# Reading an Interface: A Nanobody on a Bacterial HMA Domain

The target is an HMA domain-containing protein from bacteria; such domains are best known for binding metal ions. The binder is a nanobody, a single antibody domain that reaches its target mainly through three loops, CDR1, CDR2 and CDR3. Residues are numbered sequentially along each chain as shown.

Target sequence: MDIPTLRVRGMHCAACVALITMELDDAGLLAEVSSVALAGNNEGILTLKSDDAAARDRVQAVINALDGYTVHT

Starting nanobody: QVQLVETGGGSVQAGDSLTLSCAASERIDSFKYLGWYRQVPGKEREPVAALYTRSGITNYADSVEGRFTISRDNAKNTMYLRMSSLKPEDTAVYYCAAARRPYPHKIVFYWGQGTQVTVSS

Predicted complex (target, then binder):
Amino acid sequence: MDIPTLRVRGMHCAACVALITMELDDAGLLAEVSSVALAGNNEGILTLKSDDAAARDRVQAVINALDGYTVHT
Amino acid sequence: QVQLVETGGGSVQAGDSLTLSCAASERIDSFKYLGWYRQVPGKEREPVAALYTRSGITNYADSVEGRFTISRDNAKNTMYLRMSSLKPEDTAVYYCAAARRPYPHKIVFYWGQGTQVTVSS
């Protein structure tokens, strides 16, 4: 089974993980998220709990609205 | 300016428990993120525990899950790290942290000064 993930450019340290996760929580989306982790090379991987496209789109929109972070897949 | 001040560090034996406190100069419920980090000399500061305040969801490093608990007391403007079953590898300087977004495009991350925890075998 494919695990629904988003790759995030701009994540380089533990504080970045906390900030991304905080913004998702503030948007009411943290329940949709299984994990947020550093992947090295200025990237992080966000894993969703389900393959719900609406949840994925909302999470992607929140992250893309943050200065210095960009979702790419 | 927000100030975070850790207390409760010290030297203990393996298997002991210790509770760290972090007092904030402003209301603790004004932050959207509360956390604890630790650092061993020569290594990067690593996350230990996090509390996301809207949902109340907590996260822990794998190495401390089941042994450490982050909590807060809004009336005392204080967050805590309860550490049980301490191991020598938990020896580090522990830092509390907090974050919020006071303006739409500005996130501010605050750090405490650190408190030493030493666990002897």

All the structures here are computed models, and the effects on binding are estimates drawn from them, still untested by experiment.

The starting design sits mostly against helical parts of the target, where two kinds of surface lie side by side. One is greasy: Ala15, Ala18, Leu19 and Met22. The other is acidic: Glu23, Asp25 and Asp26. In CDR1, Lys32 forms a salt bridge with Asp26, while Tyr33 rests on Ala18 and Met22. In CDR2, Tyr52 and Ile57 cover Leu30, and Arg54 and Ser55 engage Asp25. In CDR3, Arg101 pairs with Glu23 and Asp26, while Ile107 and Phe109 meet the greasy patch. Framework residue Pro47 touches Ala14 at the edge.

Each variant is built on the incumbent, the best design so far, and replaces it only if it is predicted to bind better.

## Phenylalanine in place of Tyr52

It would seem that phenylalanine in place of Tyr52 leaves predicted affinity for the target far lower, so the incumbent stays. In CDR2, Tyr52 packs against the target's Thr21, Met22, Asp25 and Leu30. The variant yields no reliable placement, so its new contacts cannot be read. The mutation removes only a hydroxyl, which suggests that this polar group matters here, though the incumbent's contacts show no hydrogen bond from it.

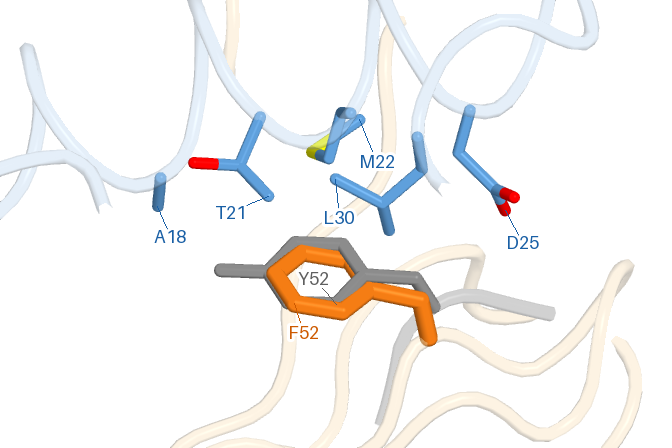
Phenylalanine in place of binder Tyr52, near target Ala18, Thr21, Met22, Asp25 and Leu30; the old side chain is gray, the new one orange and the target blue. In every panel, a dashed line is a polar contact in that particular model; the text goes by what most predictions agree on, which may be fewer bonds.

## Tyrosine in place of Phe109

Looked at tyrosine in place of Phe109 today. Predicted call: sharply reduces binding. The mutation is dropped. Phe109, in CDR3, packs on the target's Ala15, Ala18 and Leu19, all nonpolar. The model gives no trustworthy pose for the variant. A likely reason is that the added hydroxyl is poorly suited to such greasy surroundings.

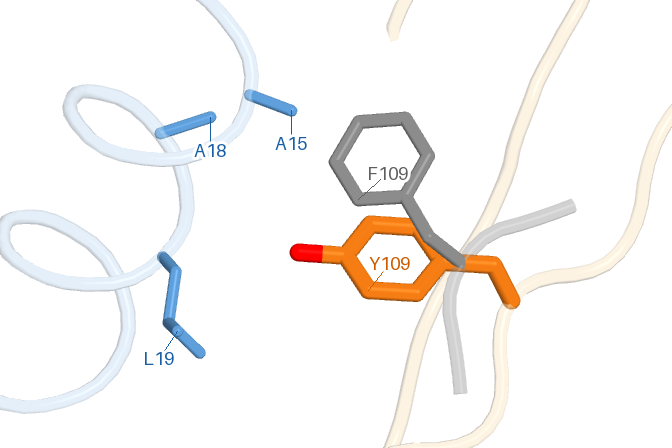
Tyrosine in place of binder Phe109, with target Ala15, Ala18 and Leu19.

## Arginine in place of Thr53

When introduced into this binder, arginine in place of Thr53 has no real effect on predicted binding to the target, and the incumbent is kept. Thr53 lies in CDR2 and only grazes the target's Asp25. The arginine does no more than that, despite a positive charge that could in principle attract an aspartate. Charge probably counts for little without closer contact.

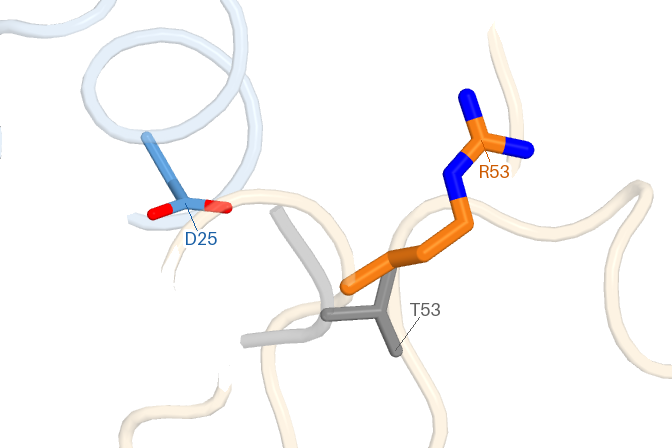
Arginine in place of binder Thr53, near target Asp25.

## Asparagine in place of Lys32

As far as binding the target goes, asparagine in place of Lys32 is predicted to be detrimental, and the incumbent stands. From CDR1, Lys32 packs on the target's Met22 and Asp26 and forms a salt bridge with Asp26. Asparagine keeps both packing contacts but has only a hydrogen bond to offer Asp26. The loss of positive charge beside an acidic residue is the probable cause.

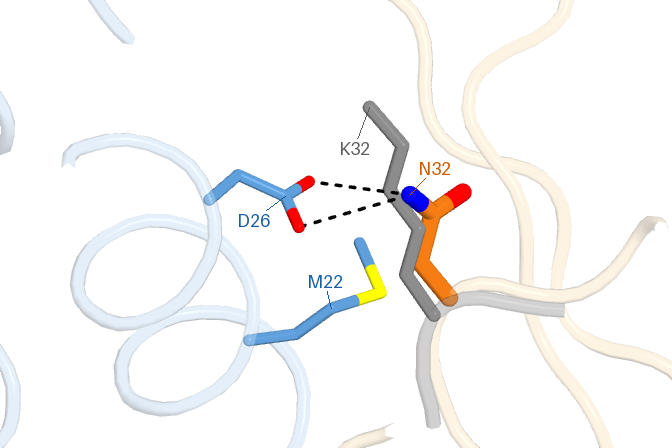
Asparagine in place of binder Lys32, with target Met22 and Asp26.

## Arginine in place of Ser55

With arginine in place of Ser55, binding is predicted to weaken, and the mutation is not kept. In CDR2, Ser55 hydrogen-bonds to the target's Asp25 through both its backbone and its side chain. The arginine gains a salt bridge with Asp25, but the whole pose shifts: Arg54 loses its backbone hydrogen bond to Asp25, and Pro47 loses Ala14. Perhaps the bulkier side chain disturbs a spot that suits a small one, and the new charge pairing does not make up for it.

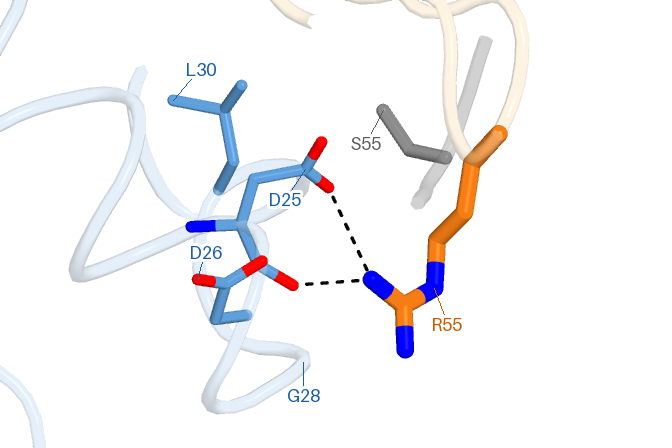
Arginine in place of binder Ser55, near target Asp25, Asp26, Gly28 and Leu30.

## Tyrosine in place of Val108

With tyrosine in place of Val108 applied, binding to the target is presumably enhanced, according to the prediction, and this variant becomes the incumbent. Residue 108 is in CDR3, between two residues that face the target, yet neither the valine nor the tyrosine holds a steady contact with it. The one recorded change is a loss, as neighboring Ile107 no longer packs on Met22. The contacts therefore do not explain the gain.

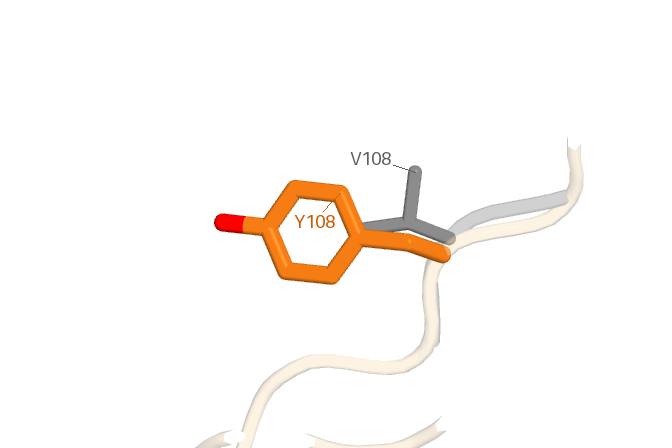
Tyrosine in place of binder Val108, with no target residue close enough to be drawn.

## Tryptophan in place of Phe109

It would seem that tryptophan in place of Phe109 leaves predicted affinity for the target much lower, and the Tyr108 design remains the incumbent. There, Phe109 packs on the target's Ala15 and Leu19. Tryptophan holds Ala15 and reaches Ala18 but gives up Leu19, while Ile107 regains Met22. The larger ring system may simply fit this patch less well, even though it is also aromatic.

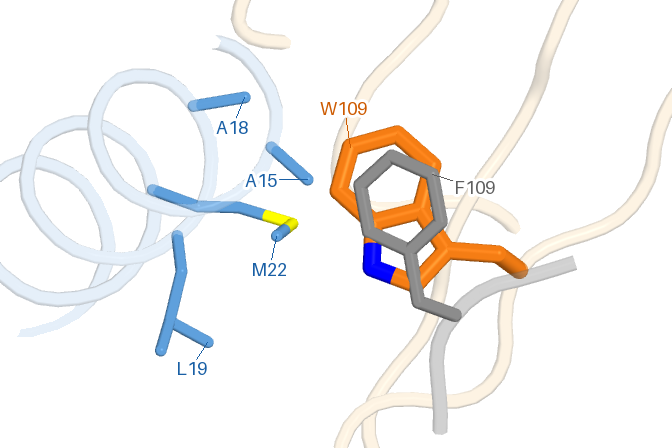
Tryptophan in place of binder Phe109, with target Ala15, Ala18, Leu19 and Met22.

## Asparagine in place of Lys32, now beside Tyr108

Looked at asparagine in place of Lys32 again today, this time with Tyr108 present. Predicted call: reduces binding. The incumbent is unchanged. The contacts repeat the earlier picture: packing on the target's Met22 and Asp26 survives, and a hydrogen bond replaces the salt bridge with Asp26. The preference for a charged side chain here appears not to depend on residue 108.

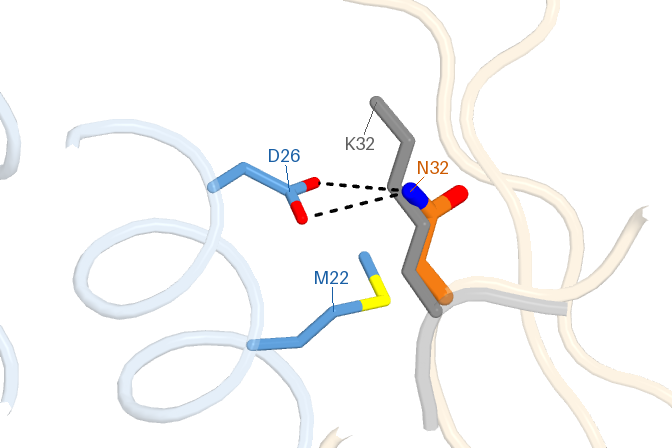
Asparagine in place of binder Lys32 in the Tyr108 design, with target Met22 and Asp26.

## Histidine in place of Ile107

When introduced into this binder, histidine in place of Ile107 improves predicted binding to the target, and it joins Tyr108 in the new incumbent. The CDR3 isoleucine has only marginal contact with the target's Leu19, Met22 and Glu23. Histidine packs on Leu19 and Glu23 and adds a hydrogen bond to Glu23, although Pro47 loses Ala14. A polar ring plausibly suits a site where a greasy residue adjoins an acidic one.

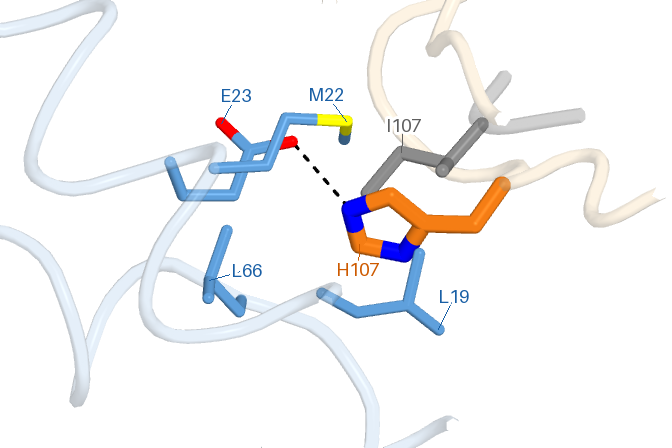
Histidine in place of binder Ile107, near target Leu19, Met22, Glu23 and Leu66.

## Tryptophan in place of Phe109, now beside His107

As far as binding the target goes, tryptophan in place of Phe109 is again predicted to be detrimental, and the incumbent holds. Phe109 packs on the target's Ala15 and Leu19; tryptophan leaves both for Ala18 and Met22. Pro47 regains Ala14 and Ala99 picks up Met22, but these additions do not rescue the variant. As before, contact with Leu19 is lost, in keeping with a poorer fit for the larger side chain.

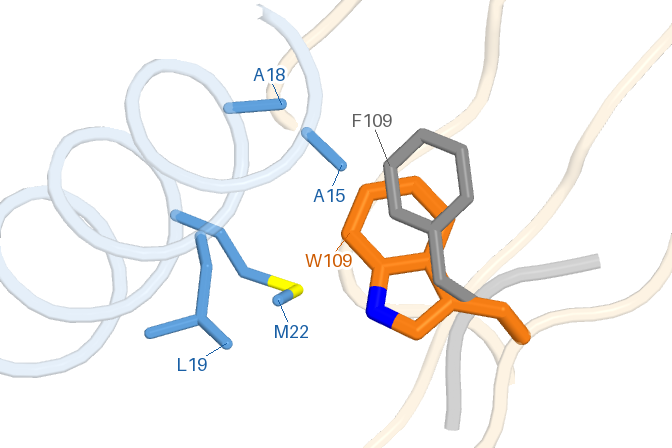
Tryptophan in place of binder Phe109 in the His107 design, with target Ala15, Ala18, Leu19 and Met22.

## Glycine in place of His107

With glycine in place of His107, predicted binding weakens greatly, and the incumbent keeps its histidine. Glycine has no side chain, so the packing on the target's Leu19 and Glu23 and the hydrogen bond to Glu23 all vanish. Phe109 gains contact with Ala18, which is evidently not enough. The likeliest reading is that a side chain at 107 does real work.

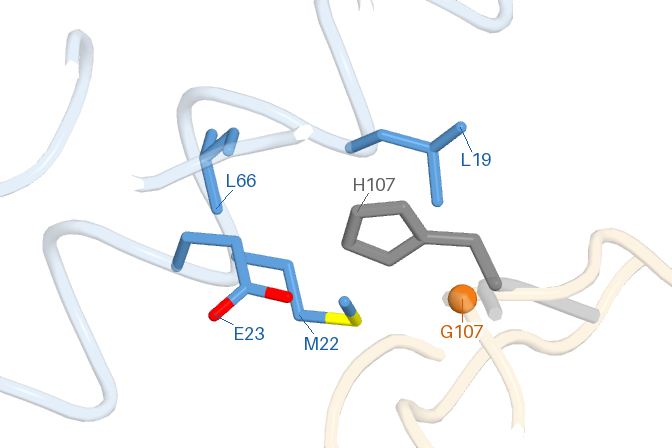
Glycine in place of binder His107, near target Leu19, Met22, Glu23 and Leu66.

## Arginine in place of Ile57

With arginine in place of Ile57 applied, binding to the target is presumably maintained, with no predicted gain, so the incumbent stays as it is. Ile57, in CDR2, packs on the target's Leu30, and the arginine does the same. The long carbon chain of arginine can probably cover a leucine about as well as isoleucine does.

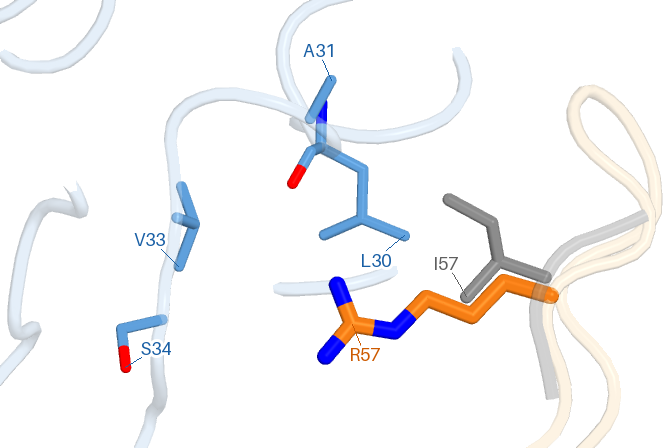
Arginine in place of binder Ile57, near target Leu30, Ala31, Val33 and Ser34.

## Glutamine in place of Arg101

It would seem that glutamine in place of Arg101 leaves predicted affinity for the target lower, and the mutation is set aside. In the incumbent, this CDR3 arginine packs on the target's Glu23 and forms a salt bridge with it. Glutamine is polar but uncharged, and it makes only marginal contact with Glu23. Losing the opposite charge is the probable cost.

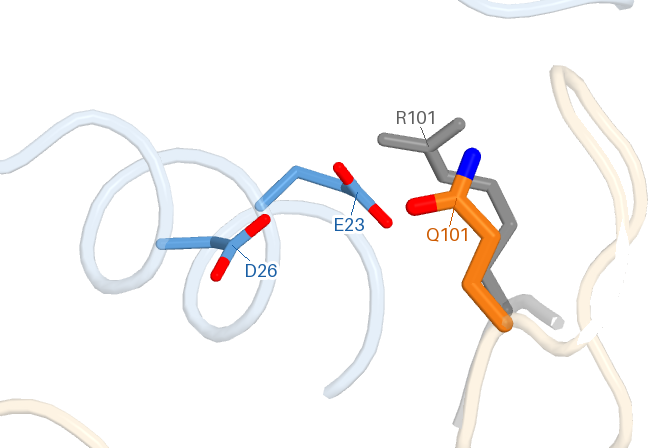
Glutamine in place of binder Arg101, with target Glu23 and Asp26.

## Leucine in place of Arg54

Looked at leucine in place of Arg54 today. Predicted call: reduces binding. Arg54 is retained. In CDR2, residue 54 keeps its backbone hydrogen bond to the target's Asp25 and its packing on Asp25 and Asp26 after the change. Tyr37 even gains Ala14, and Arg101 gains a salt bridge with Asp26. The listed contacts do not account for the drop, but a greasy side chain in place of a positive one beside two aspartates is a reasonable suspect.

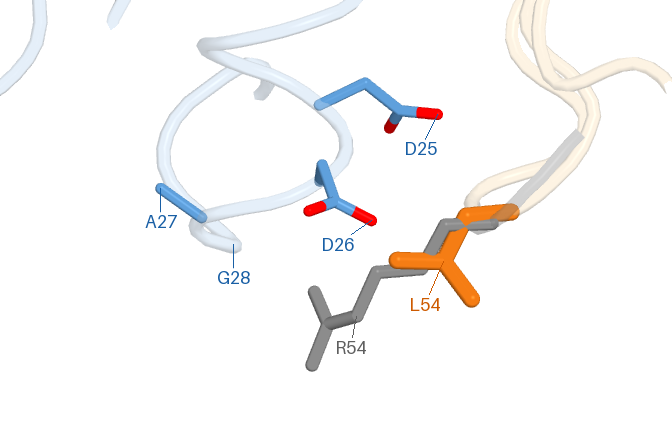
Leucine in place of binder Arg54, near target Asp25, Asp26, Ala27 and Gly28.

## Glycine in place of Ser55

When introduced into this binder, glycine in place of Ser55 severely impairs predicted binding to the target, and the incumbent is untouched. The backbone hydrogen bond to the target's Asp25 remains, while the one from the serine side chain disappears. That lost hydroxyl is the natural explanation. Arginine was too much at this position, and glycine seems to be too little.

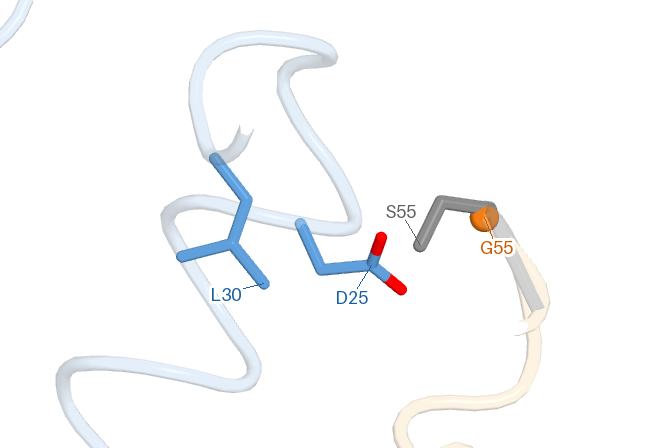
Glycine in place of binder Ser55, with target Asp25 and Leu30.

## Lysine in place of Phe109

As far as binding the target goes, lysine in place of Phe109 is predicted to be strongly detrimental, and Phe109 stays. The incumbent's phenylalanine packs on the target's Ala15 and Leu19. The variant has no dependable pose, so no replacement contacts can be described. A charged, nonaromatic side chain is presumably a poor match for this nonpolar patch.

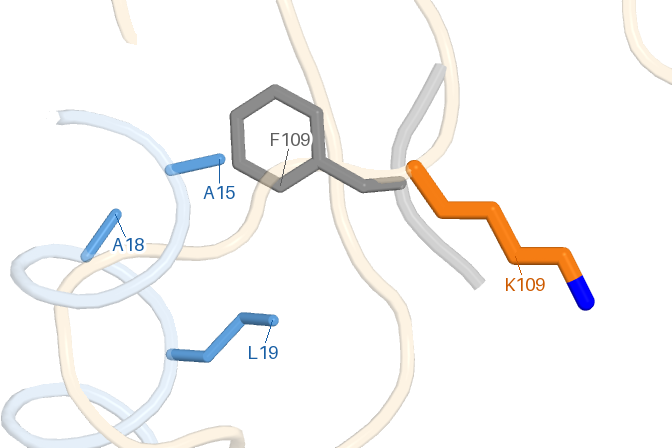
Lysine in place of binder Phe109, laid onto the earlier design's pose, with target Ala15, Ala18 and Leu19.

## Histidine in place of Lys32

With histidine in place of Lys32, binding is predicted to weaken, and the lysine is kept. Histidine still packs on the target's Met22 and Asp26, but a hydrogen bond to Asp26 takes the place of the salt bridge. Tyr37 gains Ala14 and Arg101 gains a salt bridge with Asp26, without offsetting the loss. As with asparagine, the missing full positive charge is the likely reason.

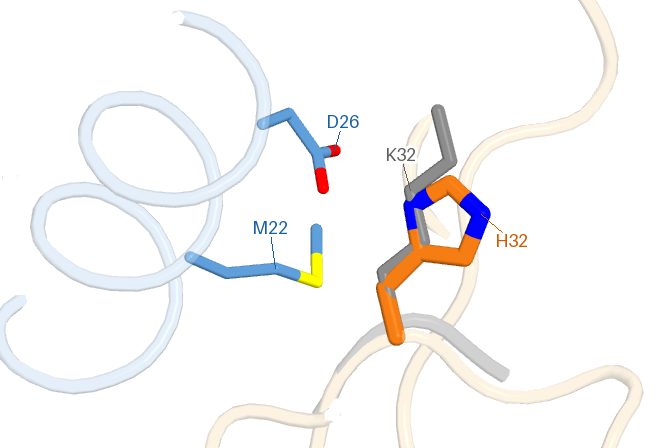
Histidine in place of binder Lys32, with target Met22 and Asp26.

## The best design

The overall best carries two mutations, histidine in place of Ile107 and tyrosine in place of Val108. It is predicted to bind far better than the starting design, though confidence in its modeled interface is only moderate.

Final nanobody: QVQLVETGGGSVQAGDSLTLSCAASERIDSFKYLGWYRQVPGKEREPVAALYTRSGITNYADSVEGRFTISRDNAKNTMYLRMSSLKPEDTAVYYCAAARRPYPHKHYFYWGQGTQVTVSS

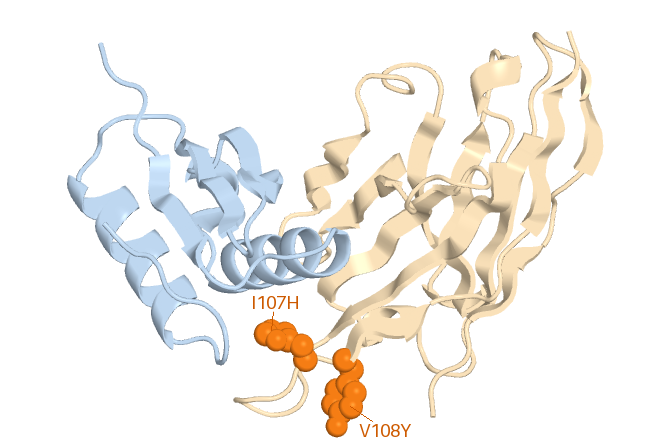
The whole final complex, with the target pale blue, the binder pale orange and the side chains that differ from the start shown as orange spheres.

## What this target wants from a binder

The predictions favor a binder that answers the target's two surfaces in kind. Facing the acidic one, they favor positive charge at 32, near Asp26, and at 101, near Glu23; neutral replacements fare worse at both. Arginine is also preferred to leucine at 54, though the contacts do not show why. Position 55 favors serine, small but able to hydrogen-bond to Asp25, over both glycine and arginine.

On the greasy surface, phenylalanine at 109 is favored over tyrosine, tryptophan and lysine, so being aromatic is not enough. Tyr52 also appears to need its hydroxyl. At 107, histidine is favored over isoleucine, and removing the side chain is costly; histidine's advantage over isoleucine has been seen only with Tyr108 present. Tyr108 itself helps for reasons the contacts leave open.

Positions 53 and 57 tolerate arginine without benefit. Tyr33, and His105, which hydrogen-bonds to Asp67 in the final model, look useful but have not been varied. The things to avoid are neutralizing the charges that face the acids, placing polar or oversized groups at 109, and assuming that an added charge or contact must improve binding.